Scientist: The target is the flagellar protein FliJ from Campylobacterales, possibly just one domain: MIKKLFNLKKSQTDQKLMFKAELLNSISLFEEQIDDLKRNINTTSVDRHGAISDFMILEIHKDSLRREAKKLESQKNFLLSKLTKVNLEIVQLQKEAEQYDYLLKEEKKELYKKLLLAEEEQASEFIQSRYITG

The starting design is a nanobody: QLQLQESGPGLVKPSETLSLTCTVSGGSSNLSIFFWGWIRQPPGKGLEWIGHIFAGRPPDYEPSLENRVTISVDTSKNQFSLKLSSVTAADTAVYYCARMLRRLRFDHRGQGTLVTVSS

The predicted pose of the binder on its target:
Amino acid sequence: MIKKLFNLKKSQTDQKLMFKAELLNSISLFEEQIDDLKRNINTTSVDRHGAISDFMILEIHKDSLRREAKKLESQKNFLLSKLTKVNLEIVQLQKEAEQYDYLLKEEKKELYKKLLLAEEEQASEFIQSRYITG
Amino acid sequence: QLQLQESGPGLVKPSETLSLTCTVSGGSSNLSIFFWGWIRQPPGKGLEWIGHIFAGRPPDYEPSLENRVTISVDTSKNQFSLKLSSVTAADTAVYYCARMLRRLRFDHRGQGTLVTVSS
């Protein structure tokens, strides 16, 4: 029973670690896109000879890129929240696995004690039997 | 490797609903933590973004299609779908499902499926 619970917790931990890896991959993709948008915002310009309407068109374009970046930031923040929760779950699962591991070691100690007592009892009975039959 | 496969009827009658399903498999295929979406390419034209969905949040759709399009997710089958209602000949295109990075940006897509709207 305890061994099965320990193995279950190890399996659950492995599953969460795999999910965490996928989550980090997704966050990295969002970061790359956000950085790309920020670079586009910073490098977009008009000719110095441009009219006022050109500056207005440029600013409208930059605002569109800023809105897109803001949306991606919000979505990335949602994933970061999931990452925080997954990390807490992993820590909790690892703590539970350690508790089961400790109980398995204690169970092993108790079994060993019973085995030694049974061997001592058998040895005593064997010696006694020899004297009686003898 | 991440794989995406489109499936659905290749012929749809005008005024009916175009319905496609994308089955996702392989690494980094979790539908709840990546962007998943649909793009299409009408004959002789460039790629058009239809929409995408992220993590159970309301889908983002191309404004001109918004009233006719629905994108949904079935996590139990690791599938997401496209429904486009009231189709016309203008909706004839090769449709792709994709893991999106943002509008018209993707790092993986399916091989595409031609959908013809004809009587």
């Amino acid at each position: 029973m305890i061994k099965k619970l320990f193995n279950l917790k190890k399996s659950q931990t492995d599953q969460k670690l795999m999910f965490k890896a996928e989550l980090l991959n997704s966050i990295s993709l969002f970061e790359e896109q956000i950085d790309d948008l920020k670079r586009n915002i910073n490098t977009t310009s008009v000719d110095r000879h441009g009219a006022i309407s050109d500056f207005m068109i440029l600013e409208i374009h930059k605002d569109s890129l800023r809105r897109e970046a803001k949306k991606l930031e919000s979505q990335k923040n949602f994933l970061l929240s999931k990452l925080t929760k997954v990390n807490l779950e992993i820590v909790q699962l690892q703590k539970e696995a350690e508790q089961y591991d400790y109980l398995l070691k204690e169970e092993k100690k108790e079994l060993y004690k019973k085995l030694l007592l049974a061997e001592e009892e058998q040895a005593s009975e064997f010696i006694q039997s020899r004297y009686i039959t003898g | 490797q991440l794989q995406l496969q489109e499936s659905g009827p290749g012929l749809v009658k005008p005024s009916e609903t175009l319905s496609l399903t994308c089955t996702v498999s392989g690494g980094s295929s979790n539908l709840s933590i990546f962007f998943w979406g649909w793009i299409r390419q009408p004959p002789g034209k460039g790629l058009e973004w239809i929409g995408h969905i992220f993590a159970g949040r309301p889908p983002d759709y191309e404004p001109s299609l918004e009233n006719r399009v629905t994108i949904s997710v079935d996590t139990s089958k690791n599938q997401f779908s496209l429904k486009l209602s009231s189709v016309t000949a203008a909706d004839t295109a090769v449709y792709y499902c994709a893991r999106m990075l943002r509008r018209l940006r993707f790092d993986h897509r399916g091989q595409g499926t031609l959908v013809t709207v004809s009587s």

How does it sit?

Colleague: Structures and outcomes here are computed, not measured, with each effect resting on a prediction of the interface. Numbering runs sequentially along each chain, without an antibody scheme.

All three binding loops lie against a helical surface. In CDR1, I33, F34 and F35 cover a partly hydrophobic stretch including target F19, L23, L29 and F30. CDR2 sits by target K71, Q75 and F78, while CDR3 reaches the target's acidic D36 and E68.

Scientist: Binder S28, in CDR1, hydrogen-bonds to target N25. How is binding affected by S28H?

Colleague: Negatively, the prediction says. The variant has no reliable placement, so its contacts can't tell us why.

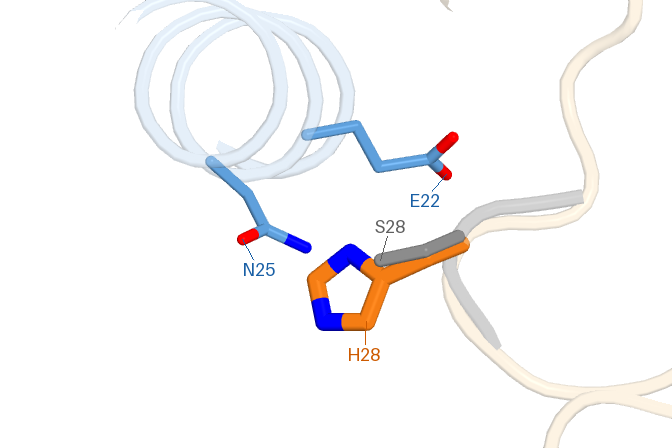
S28H overlaid on the earlier pose near target E22 and N25, with the old side chain gray, the new one orange and target residues blue. These views use one predicted model apiece and draw its polar contacts as dashes; a bond that most other predictions lack is treated as absent in the text.

Scientist: Its neighbor S29 only grazes target E22. I'm curious whether S29R holds the target more firmly than the incumbent, our best design so far.

Colleague: No, less firmly, as modelled. Arginine might seem suited to a nearby glutamate, but no dependable pose emerges to support that pairing.

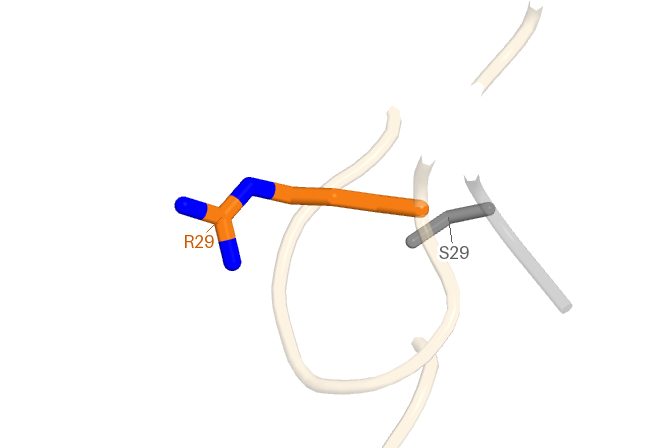
S29R, with no target residue close enough to draw.

Scientist: In CDR3, R102 forms salt bridges with target D36 and E68, hydrogen-bonds to Q33, and lies against Q33 and L37. Could R102K boost affinity?

Colleague: No, predicted binding falls, and the pose is uncertain. Lysine keeps the charge, so I infer that arginine's reach and broad hydrogen-bonding tip matter.

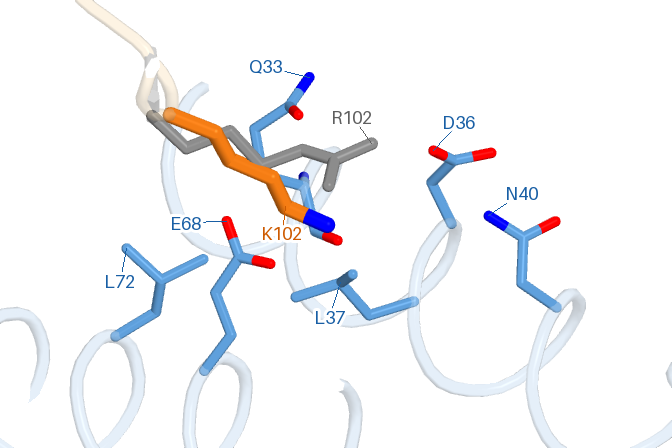
R102K overlaid on the earlier pose, with target Q33, D36, L37, N40, E68 and L72.

Scientist: R105, also in CDR3, just brushes target D36. Does R105L sacrifice binding strength?

Colleague: Yes, predicted strength is sacrificed. Leucine's contacts are unresolved, but removing a positive charge near an acidic patch may cost some attraction.

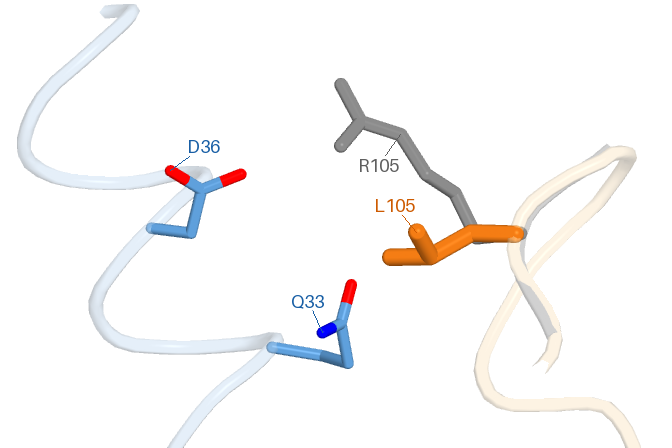
R105L overlaid on the earlier pose, with target Q33 and D36.

Scientist: In CDR2, F54 rests against target F30, Q75, F78 and L79. In CDR3, R99 skims target N25 and L29, and R102 bridges the two acids. Does combining F54L, R99Y and R102Y reduce binding?

Colleague: Yes, it is predicted to, and no clear pose results. Losing the salt bridges is a plausible cause, though this variant can't separate the three substitutions.

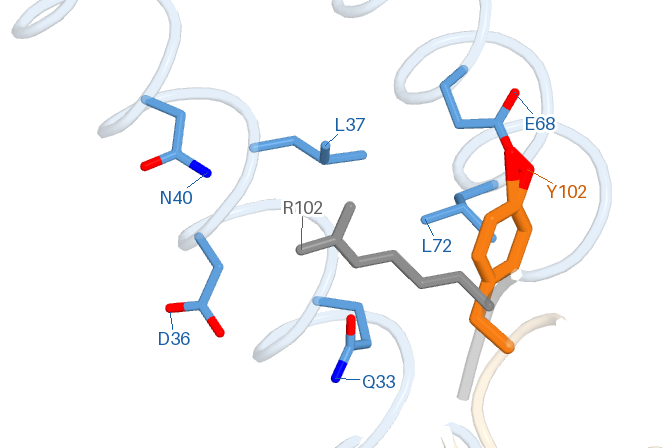
R102Y, with target Q33, D36, L37, N40, E68 and L72.

Scientist: I33 in CDR1 nestles against target F19, E22, L23 and L79, with a backbone hydrogen bond to S26. Would I33R be worth keeping?

Colleague: No, computed binding declines. The placement is unreliable, but a charged group probably suits this largely greasy patch poorly.

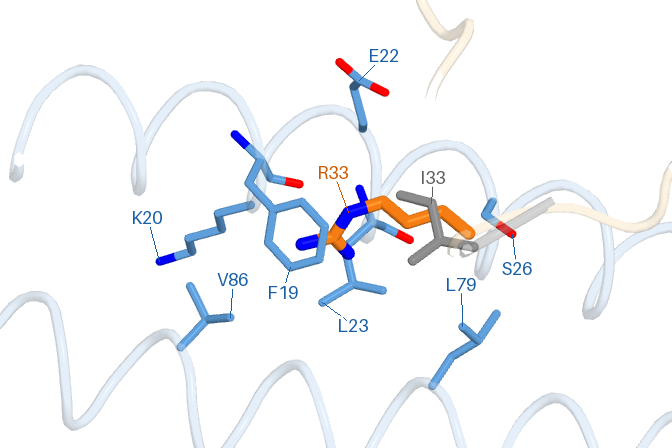
I33R overlaid on the earlier pose, with target residues including F19, E22, L23, S26 and L79.

Scientist: Back to binder R102, which pairs with target D36 and E68. How is binding affected by R102Q?

Colleague: Negatively, by prediction, with no trustworthy pose. Glutamine can hydrogen-bond, but it is shorter and neutral, which fits a need for both reach and charge.

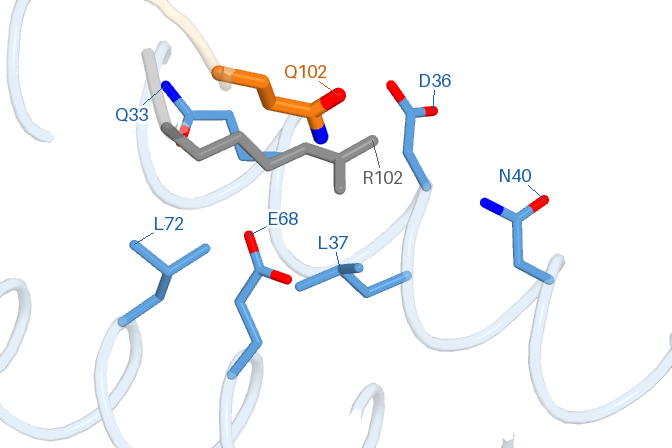
R102Q, with target Q33, D36, L37, N40, E68 and L72.

Scientist: D60 in CDR2 makes a salt bridge with target K71. Does D60W leave the target more firmly bound?

Colleague: No, less firmly in the prediction. Tryptophan's position is uncertain, but it cannot supply the negative charge, which may explain the loss. The starting design remains the incumbent.

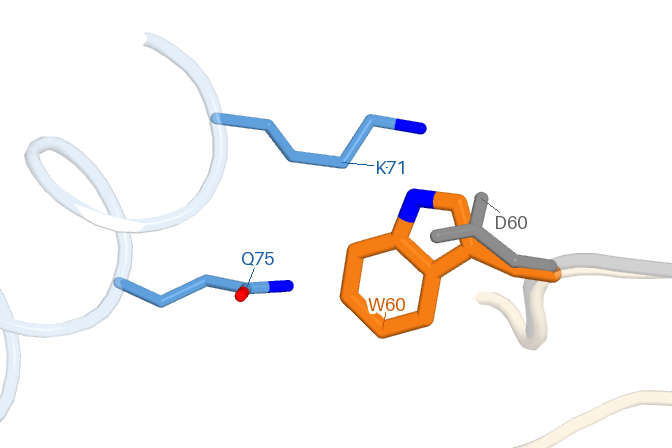
D60W overlaid on the earlier pose, with target K71 and Q75.

Scientist: Binder F54, again, touches target F30, Q75, F78 and L79. Could F54L alone boost affinity?

Colleague: Yes, predicted binding rises greatly, and this becomes the incumbent. Leucine rests against target F78. Elsewhere, binder S32 gains a hydrogen bond to target K82, and binder R57 gains them to target S74 and Q75. Binder S28 loses its bond to target N25, and binder I33 its packing against target L79. The smaller side chain may let the loops settle differently in this particular sequence.

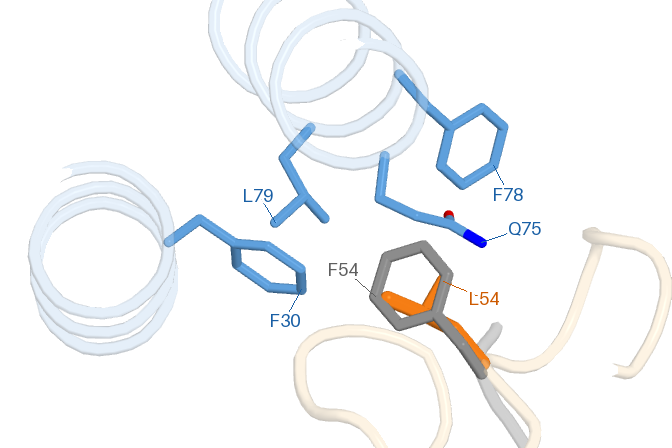
F54L, with target F30, Q75, F78 and L79.

Scientist: Binder S28 now only grazes target E22 and N25. Does S28H sacrifice binding strength in this setting?

Colleague: Yes, predicted strength drops sharply. There is no credible pose, and serine's faint contacts don't explain so large a loss.

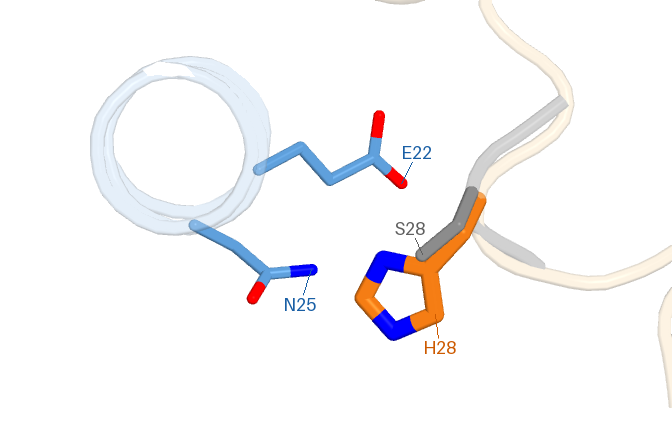
S28H overlaid on the earlier pose, with target E22 and N25.

Scientist: Besides that lightly engaged S28, CDR1 has S32 bonded to target K82, and F35 against target F30, L72 and Q75. Does combining S28H, S32G and F35Q reduce binding?

Colleague: No, it increases predicted binding, and all three enter the incumbent. H28 brushes target E22, G32 bonds to target K82 through its backbone, and Q35 keeps the contact with target F30. Binder L54 also gains packing against target Q75.

Since S28H alone does harm, one or both companions apparently compensate. Glycine's flexibility or glutamine's slimmer, polar side chain might help the loop fit, but neither is isolated.

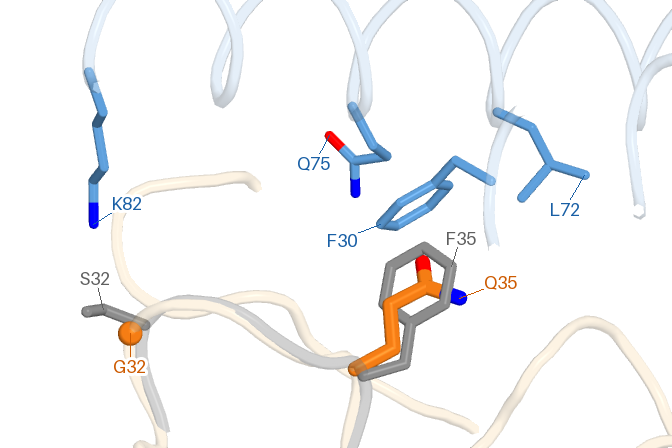
F35Q and S32G, with target F30, L72, Q75 and K82.

Scientist: R103 in CDR3 lies against target E68 and makes a backbone hydrogen bond to it, while sitting near the target's positive K71. Would R103P be worth keeping?

Colleague: Not especially; modelled binding barely changes, so R103 stays. Proline scarcely reaches target E68, while binder Q35 gains a hydrogen bond to target Q75. That gain and relief of charge repulsion may offset the lost backbone bond.

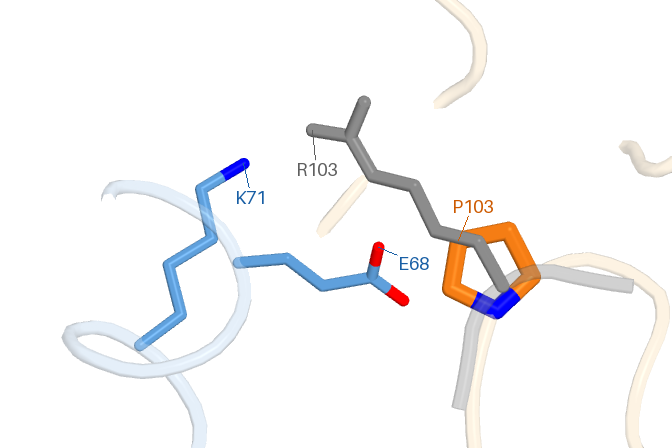
R103P, with target E68 and K71.

Scientist: Binder L54 now sits against target Q75, F78 and L79. How is binding affected by the reversal, L54F?

Colleague: It isn't, really, according to the prediction, so leucine stays. Phenylalanine adds contact with target F30, binder H28 and F34 pick up target N25, and binder A55 picks up target F78. However, binder G32 loses its bond to target K82, binder R57 its bond to target Q75, and binder Q35 its packing against target F30. These may cancel out. Leucine's earlier advantage seems to depend on the CDR1 sequence.

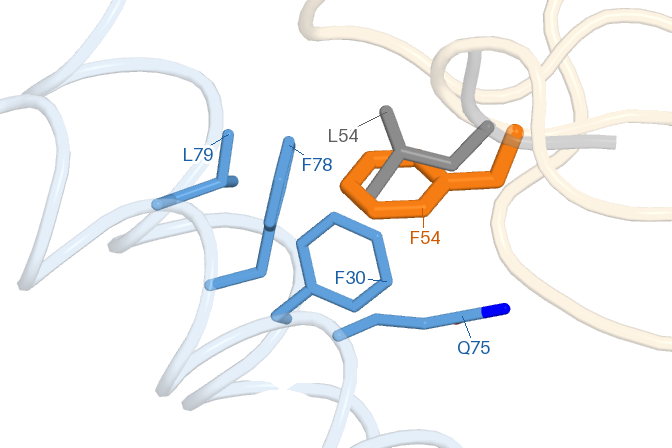
L54F, with target F30, Q75, F78 and L79.

Scientist: Take that same leucine, against target Q75, F78 and L79. I'm curious whether L54H holds the target more firmly than the incumbent does.

Colleague: No, far less firmly, as computed. Histidine makes only glancing contact with target Q75, and binder R57 loses both its hydrogen bond and its packing there. Since leucine and phenylalanine both serve in this setting, histidine is probably too polar for the patch.

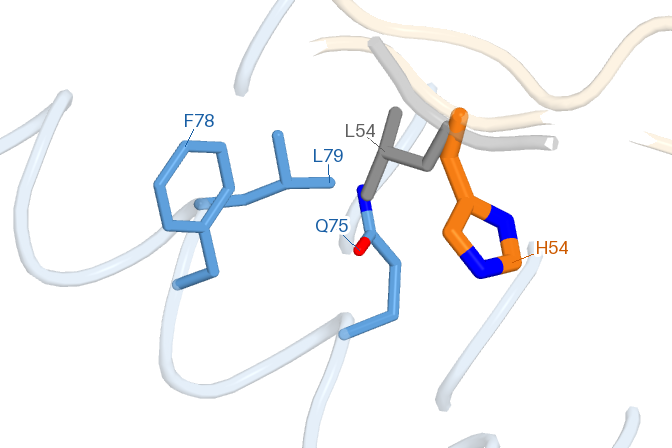
L54H, with target Q75, F78 and L79.

Scientist: H28 in CDR1 hardly meets target E22. Could H28G boost affinity?

Colleague: Yes, it is expected to, and it joins the incumbent. G28 makes a backbone hydrogen bond to target E22, and binder R105 gains a salt bridge with target D36. Glycine may let the backbone approach the helix more closely.

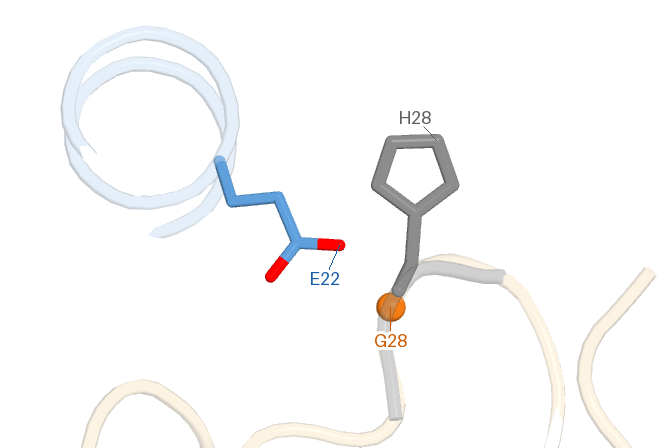
H28G, with target E22.

Scientist: Which design ranks highest overall?

Colleague: The one carrying S28G, S32G, F35Q and F54L relative to the start. Its predicted binding is far better than the starting design's, and its interface is modelled with confidence: QLQLQESGPGLVKPSETLSLTCTVSGGGSNLGIFQWGWIRQPPGKGLEWIGHILAGRPPDYEPSLENRVTISVDTSKNQFSLKLSSVTAADTAVYYCARMLRRLRFDHRGQGTLVTVSS

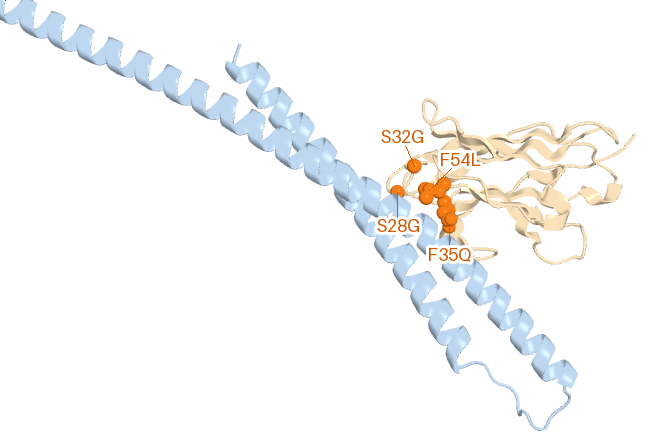
The whole final complex, with the target pale blue, the binder pale orange and side chains that differ from the start as orange spheres.

Scientist: So what does this target want from a binder?

Colleague: The predictions favor hydrophobic packing supported by matched charges. Binder I33 covers target F19 and L23, and leucine or phenylalanine at binder position 54 covers target F78 and L79. Binder F34 and L101 lie against target L29, and binder R57 bonds to target S74 and Q75, though no variant tests those three.

For charge, they favor arginine at binder position 102 for target D36 and E68, arginine at 105 for target D36, and aspartate at 60 for target K71. In CDR1, they favor glycines at 28 and 32, whose backbones bond to target E22 and K82, and glutamine at 35 beside target F30 and Q75. The support for G32 and Q35 comes only in combination.

They argue against arginine at binder position 29 or 33, histidine at 54, and histidine at 28 as a lone replacement for serine. They also disfavor trading the salt-bridging residues for uncharged ones, or replacing R102 even with lysine.